# Fitting a helical minibinder to a phage protein

A lone phenylalanine sits on a strand of this phage protein, where both helices of a 63-residue minibinder meet it. Nearby lie a lysine-rich helix and a loop bearing valines and cysteines. All structures and binding effects here are computed from modelled interfaces, not measured.

Target sequence: MVTKREVVEKRKKLVSLAKKKVSFNKGDKRVYSPKLCVVCGRPLSSLIINENKYIIIQAHTRYHINDLFIVDACSDITSCYRTLKKKGELEEDVDVKQYQARCEEEKGRLLK

Starting binder: MLTIKELEILLEILEWALKQAQKNAKNNKDDDTSERDIEIQLQEIERKISIVRDLIKEKKEKQ

Predicted structure:
């Protein structure tokens, strides 16, 4: 389970790690393997069976963290929200005070 | 070269991605990628996690 604010934070962490970014649009054939969004898990490419090629099915950004680590995420955060909601992984918003307390507690545990 | 802190952030992201990919394998057989594609995605994420964990261990041992 994850909140919308936590999704924003995951995407910010990804941006902060990346040295460069490359955008891909639907229909782009510059992909040779199945790709998923590291934030919401939705597929970003699909196999064209007749051509043994992959095609982009969702606009996404490829993040180059270094030479060894290249990861992808949906370009539009609302795509992440929809996917997580369909999977039952998106939490409803909570009261602001309660949310702030939870975020500080979670941040402390994750940063140790 | 990534710092230990940056590697730990990357590990967190990859572990989350693995959980999401595993849920895709269990919950959705219709509109998602084929079972072969799901397995390729899982193997790729697991490989990256393994590499990141090894790098963190190596850097901590040099401290």
């Amino acid at each position: 389970m994850v909140t919308k604010r936590e999704v924003v934070e995951k995407r910010k962490k990804l941006v902060s790690l990346a040295k460069k970014k490359v955008s891909f649009n639907k229909g782009d054939k510059r992909v040779y393997s199945p790709k998923l969004c590291v934030v919401c898990g939705r597929p970003l490419s699909s196999l064209i069976i007749n051509e043994n090629k992959y095609i982009i099915i969702q606009a996404h950004t490829r993040y180059h963290i270094n030479d060894l680590f290249i990861v992808d995420a949906c370009s539009d955060i609302t795509s992440c929200y929809r996917t997580l909601k369909k999977k039952g992984e998106l939490e409803e918003d909570v009261d602001v005070k309660q949310y702030q307390a939870r975020c500080e507690e979670e941040k402390g545990r994750l940063l140790k | 070269m990534l710092t230990i802190k940056e590697l730990e952030i990357l590990l967190e992201i990859l572990e989350w991605a693995l959980k999401q990919a595993q849920k895709n394998a269990k919950n959705n057989k219709d509109d998602d990628t084929s079972e072969r594609d799901i397995e390729i995605q899982l193997q790729e994420i697991e490989r990256k996690i393994s590499i990141v964990r090894d790098l963190i261990k190596e850097k901590k041992e040099k401290q």

Changes are always to the binder. Each design is built on and compared with the incumbent, the best design so far.

## The two binder helices

What does I9Y do in the first helix? Predicted binding stays about the same. Tyrosine lies against target K13 and L17 just as isoleucine does, so the ring seems to add little, and the starting binder remains the incumbent.

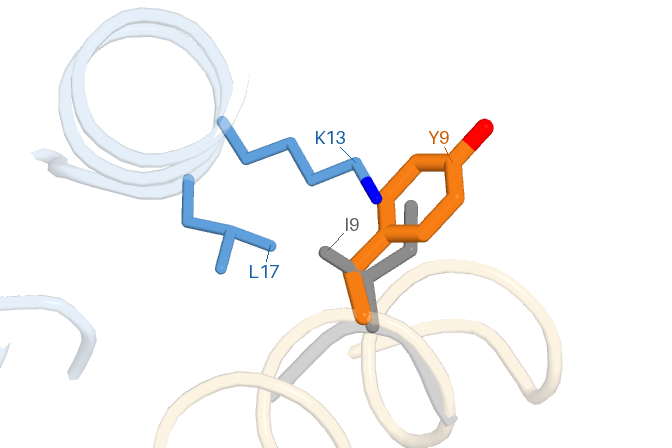
I9Y beside target K13 and L17, with the old side chain gray, the new one orange and target residues blue. These views use one predicted model apiece and draw its polar contacts as dashes; the description keeps to bonds found in a majority of the models.

How does D37S + I40K fare in the second helix? The model predicts weaker binding. Lysine keeps isoleucine's contact with target P34, but serine only grazes that proline and loses aspartate's hydrogen bond to target Y54. That lost bond is a plausible cause, though the changes are not separated.

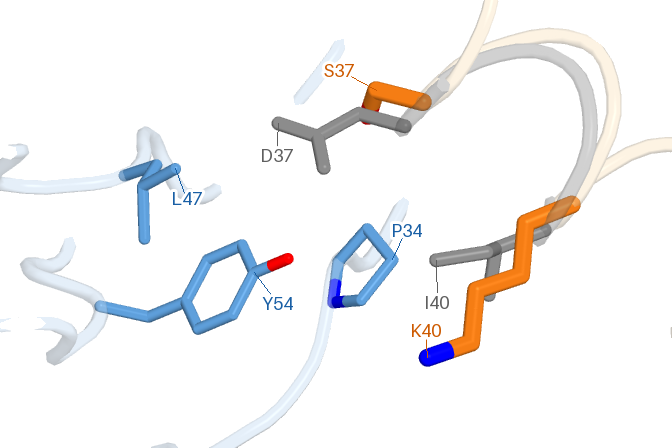
D37S and I40K with target P34, L47 and Y54.

Does trimming a side chain with I51V matter? Computed binding hardly moves. Valine is one carbon smaller but still reaches the target's phenylalanine, F69. Isoleucine stays.

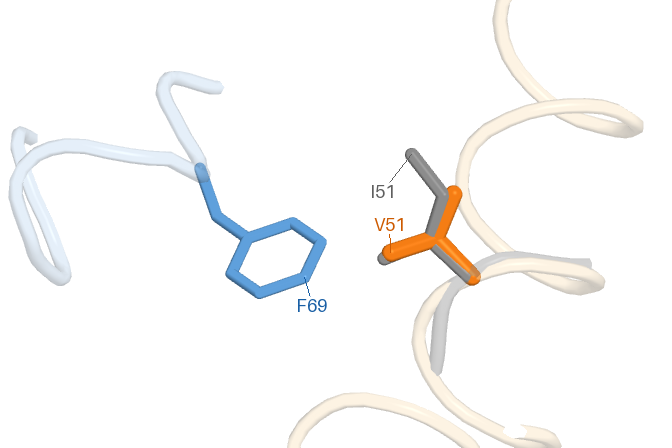
I51V next to target F69.

## The central loop and its flanks

What follows from Q20R, in the first helix? Predicted binding is stronger, and this design becomes the incumbent. Glutamine touches target C40 and G41 and hydrogen-bonds to target K87. Arginine keeps the C40 contact and forms a salt bridge with target E89, while binder E12 and W16 gain contacts with the lysine-rich helix. A long, positive side chain appears well suited to reaching this acidic residue.

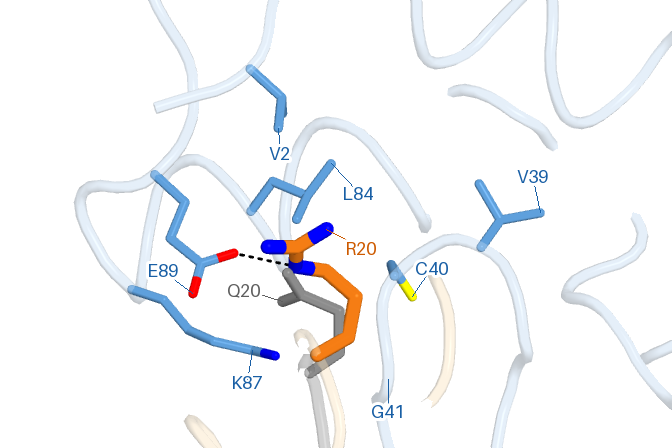
Q20R among target C40, G41, K87 and E89.

What about I13R + K48Q, one change in each helix? Binding is predicted to be much weaker, and the model cannot place the binder reliably. In the incumbent, I13 nestles against target K13, L14 and V38, and K48 hydrogen-bonds to the backbone of target I70. Arginine would push a charge into a greasy spot bordered by lysines, a likely but unproven explanation.

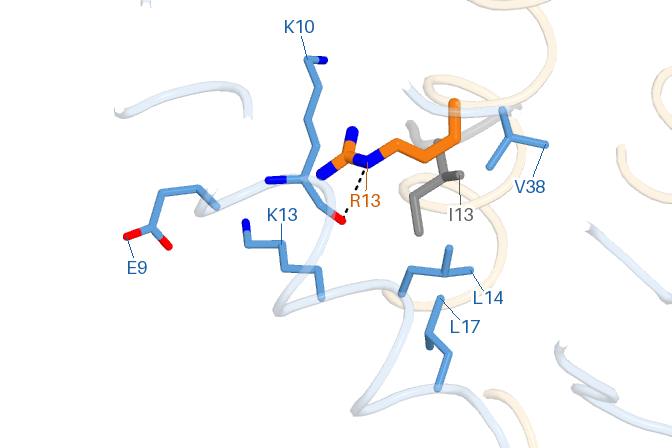
I13R with target K10, K13, L14 and V38.

Where does L2M + I40V + K48L + L55M lead? Predicted binding is essentially level, so the incumbent stands. Both methionines preserve the leucines' contacts around target F69, and valine still meets target P34. L48 trades the backbone hydrogen bond for contact with F69, suggesting that this bond is replaceable.

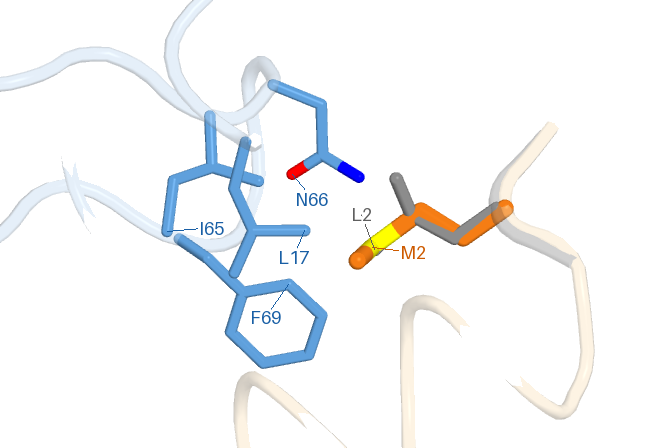
L2M near target I65, N66 and F69.

How do two methionines, I9M + R20M, compare? The computed result is weaker binding. M9 retains its neighbours, target K13 and L17. M20 still touches target C40 but, being uncharged, cannot pair with E89, which probably accounts for the decline.

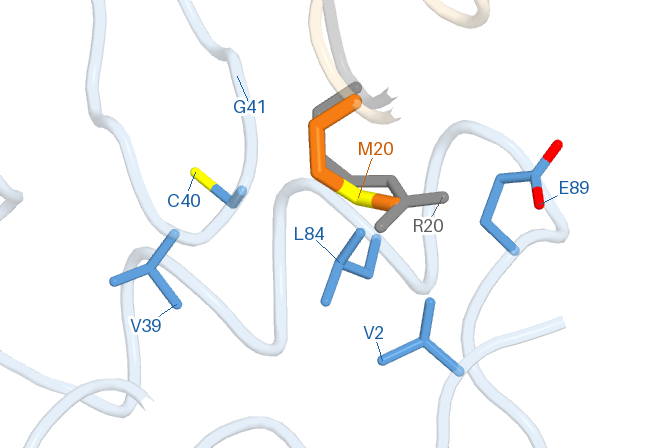
R20M with target C40, G41 and E89.

What comes of L10I + N24H in the first helix? Predicted binding shows no clear shift, and neither change is kept. I10 stays on target F69 while exchanging L17 for I65. Histidine replaces asparagine's hydrogen bonds to target G41 and K87 with packing along G41, R42, P43 and K87. Elsewhere, binder E44 loses its salt bridge to target K35 and binder Q41 gains a hydrogen bond, so gains and losses may cancel.

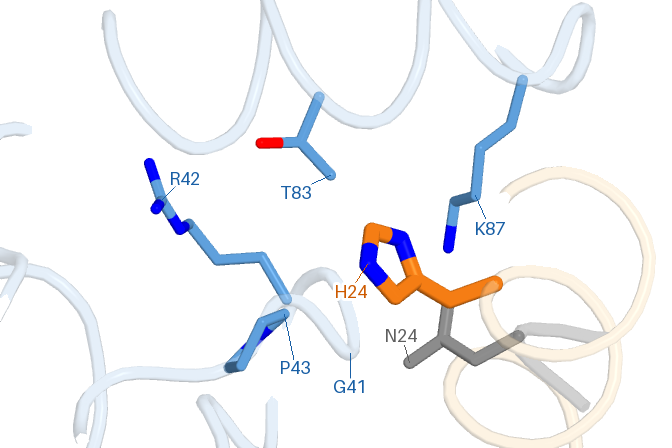
N24H alongside target G41, R42, P43 and K87.

And R20P + K48L? Modelled binding is far weaker. L48 again rests on target F69, as it did in a design that held level, so suspicion falls on the proline. It touches target C40 and G41 but gives up the E89 salt bridge, and it lacks the backbone NH that a helix needs.

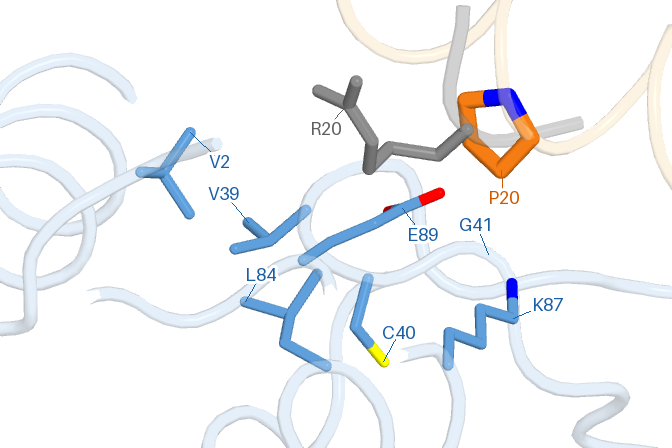
R20P near target C40, G41 and E89.

What is the effect of A17P + R20Q + N24G + D37T? Predicted binding drops sharply. P17 still meets target V38, but Q20 loses the salt bridge, G24 has no lasting contact, and T37 loses the hydrogen bond to target Y54. Proline and glycine may also unsettle the first helix, so no single culprit stands out.

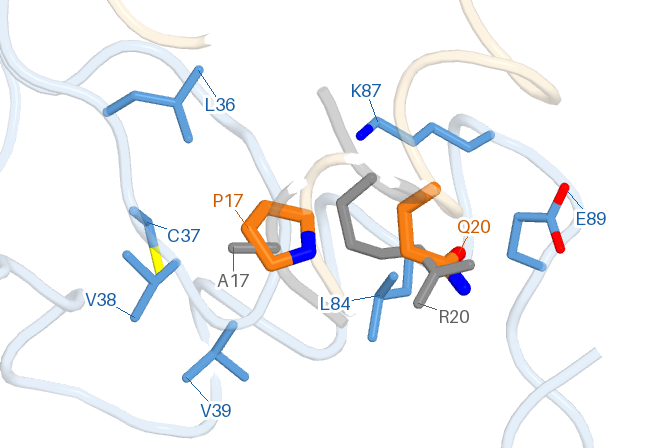
R20Q and A17P with target V38, K87 and E89.

How does R20E + N24T + N27E + Q41M turn out? It roughly matches the incumbent in predicted binding and is not adopted. E20 finds a salt bridge with target K87, which E27 also touches, but sits near the like charge of E89. T24 keeps asparagine's hydrogen bonds, and M41, in the second helix, adds target K35 to its contacts. Binder E12 loses its salt bridge to target K10.

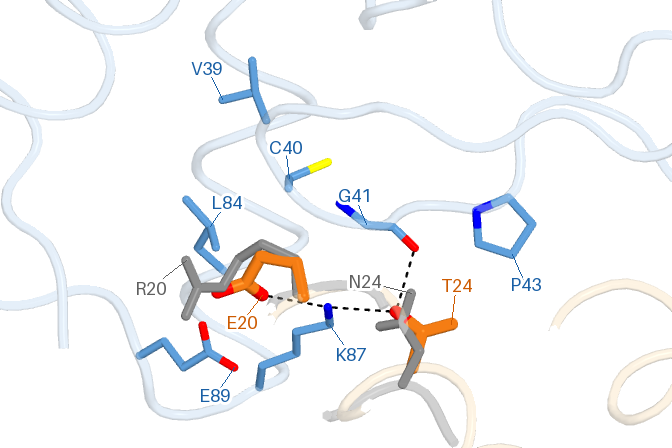
R20E and N24T among target G41, P43, K87 and E89.

What if only N24T + Q41M are made? Now predicted binding is stronger, giving a new incumbent. Threonine preserves the hydrogen bonds to the target's G41 backbone and K87. Methionine spreads across target P34, K35 and L36, a largely nonpolar surface that may suit it better than glutamine. The pair shares the credit, and the comparison suggests that R20E and N27E together offset its benefit.

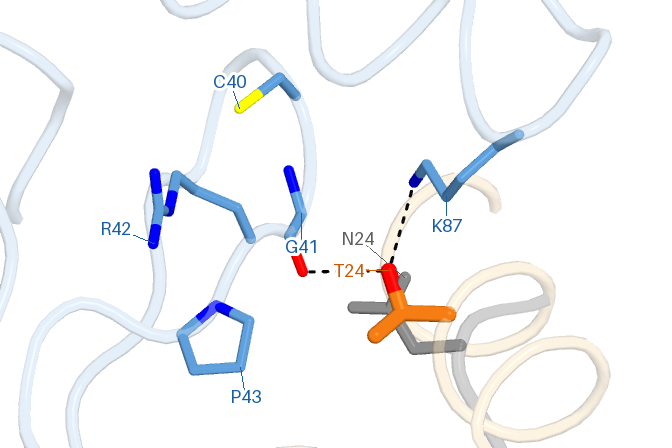
N24T beside target G41, P43 and K87.

## The lysine-rich helix and the outer edges

Does E12D + K29E + I45L + I51M shift the balance? Computed binding is about equal, and the incumbent remains. The shorter D12 loses packing but still forms salt bridges with target K10 and K13. L45 and M51 keep their respective partners, target L36 and F69, and position 29 has no stable contact either way.

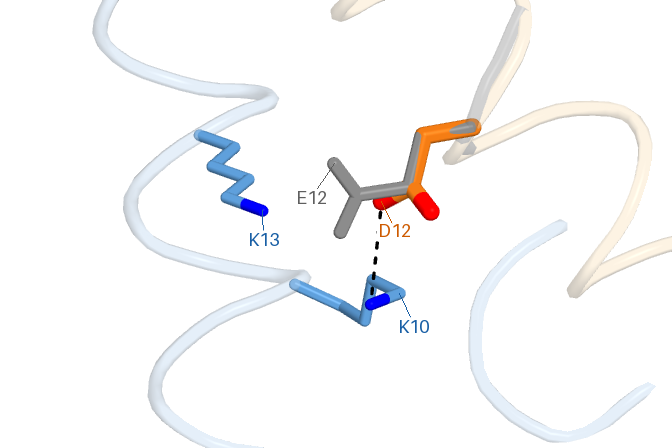
E12D facing target K10 and K13.

What about E12D + K23M? Neither stronger nor weaker binding is predicted. Aspartate again holds both salt bridges. M23, in the first helix, lets go of target K87 but stays against E89, so a positive charge seems unnecessary there.

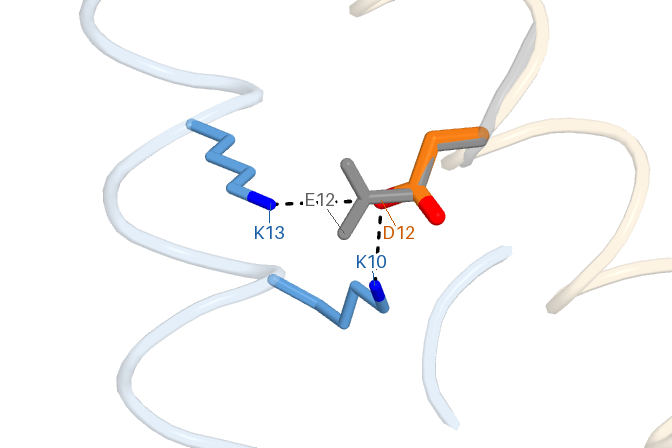
E12D with target K10 and K13.

Is I9L + K23Q any different? Predicted binding again stays put, as does the incumbent. Leucine covers target K13 and L17 as isoleucine does, and glutamine, like methionine, keeps only the E89 contact. Both positions look tolerant.

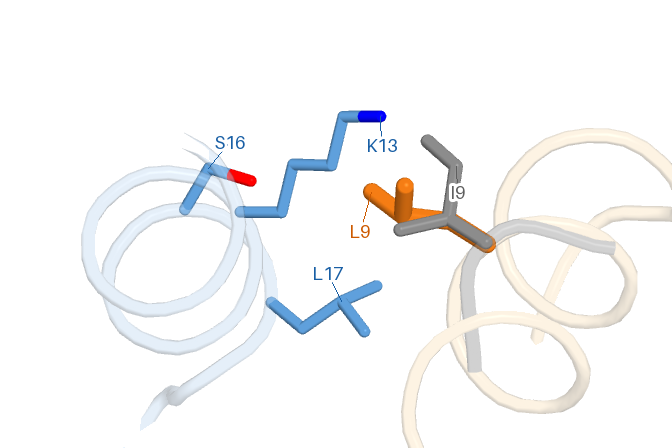
I9L by target K13, S16 and L17.

What happens with L2Q + K19H + A21V + V52F? The design is predicted to bind much more weakly. Near the binder's N-terminus, Q2 leaves target I65 and F69 for N66, and H19 makes no lasting contact. The larger V21 meets target L36, and F52 meets L68 and F69. Binder I9, E12 and I13 all lose contacts with the lysine-rich helix, hinting that the added bulk displaces the binder.

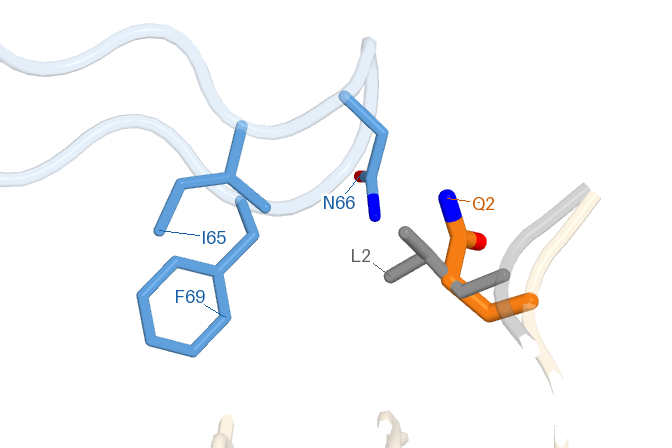
L2Q near target I65, N66 and F69.

How does L10A + E12D + I13T + M41R do? Binding comes out weaker in the prediction. A10 no longer reaches target L17 or F69, T13 loses V38 and only brushes L14, and D12 pairs with K10 alone. R41 brings a positive charge close to target K35. Lost nonpolar packing and repulsion could both contribute.

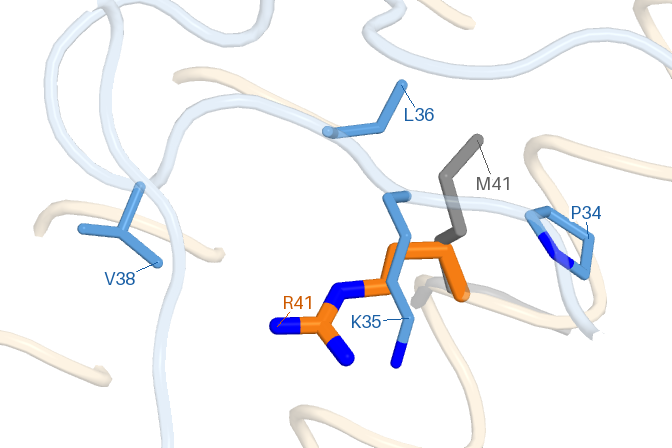
M41R with target P34, K35 and L36.

What does K23E + D30K + D31F + T33V bring, around the end of the first helix? Predicted binding is stronger, and this design takes over as incumbent. Neither aspartate had a steady partner. Now K30 forms backbone hydrogen bonding with target K86, and F31 lies against target P43, T83, K86 and K87. V33 keeps threonine's contact with P43. The enlarged interface probably outweighs E23 sitting near the like-charged E89, though no change is tested alone.

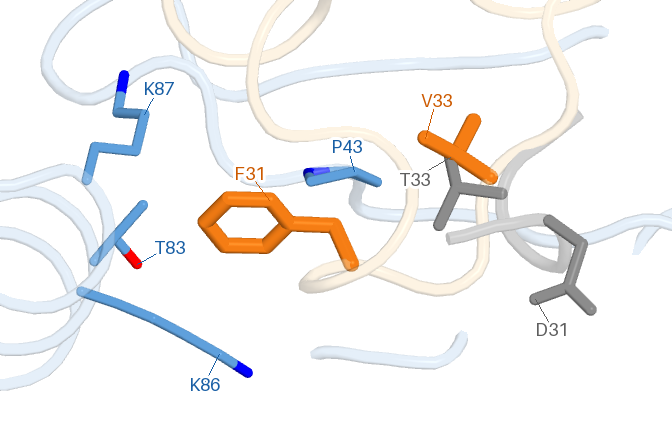
D31F and T33V with target P43, T83, K86 and K87, the old binder laid onto the new pose.

What results from L10F + E12I + A17I + F31D? Much weaker binding is predicted. I12 forfeits the salt bridges to target K10 and K13, and D31 retains only a trace of phenylalanine's packing. F10 reaches target I65, F69 and V71, and I17 adds L36, yet binder I9, I13 and W16 lose contacts, possibly through crowding.

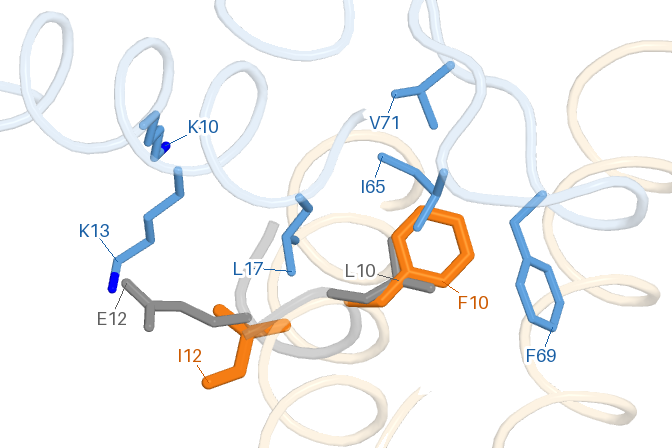
L10F and E12I with target K10, K13, I65, F69 and V71.

## The interface as a whole

The best design carries Q20R + K23E + N24T + D30K + D31F + T33V + Q41M. Its predicted binding is far stronger than the starting binder's, and its interface is modelled with confidence.

Final binder: MLTIKELEILLEILEWALKRAQETAKNNKKFDVSERDIEIMLQEIERKISIVRDLIKEKKEKQ

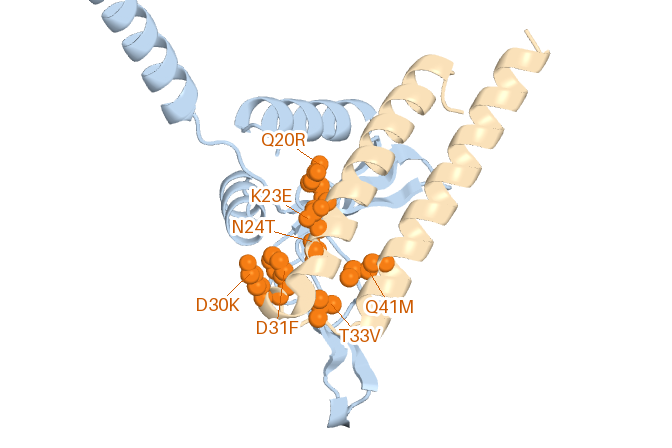
The final complex, with the target pale blue, the binder pale orange and side chains that differ from the start as orange spheres.

The predictions favor a nonpolar core of moderate-sized side chains: binder L2, L10, I51, V52 and L55 around target I65 and F69, with I13 and a small A17 against target V38. Binder W16, never varied, spans target V2, E6, K10 and V39. Methionine at 41 accompanies a gain over target P34 to L36, as does phenylalanine at 31 between P43 and K87.

Around that core, they favor arginine at 20 for target E89, the only gain traced to a single change. They also favor an acid at 12 for target K10 and K13, threonine at 24 for G41 and K87, and aspartate at 37 for Y54. Binder positions 9, 23 and 51 accept some variety.

Judging from designs with several changes, the predictions argue against proline within the first helix, charged or polar residues at 13, a positive charge facing target K35, and shrinking or overfilling the core.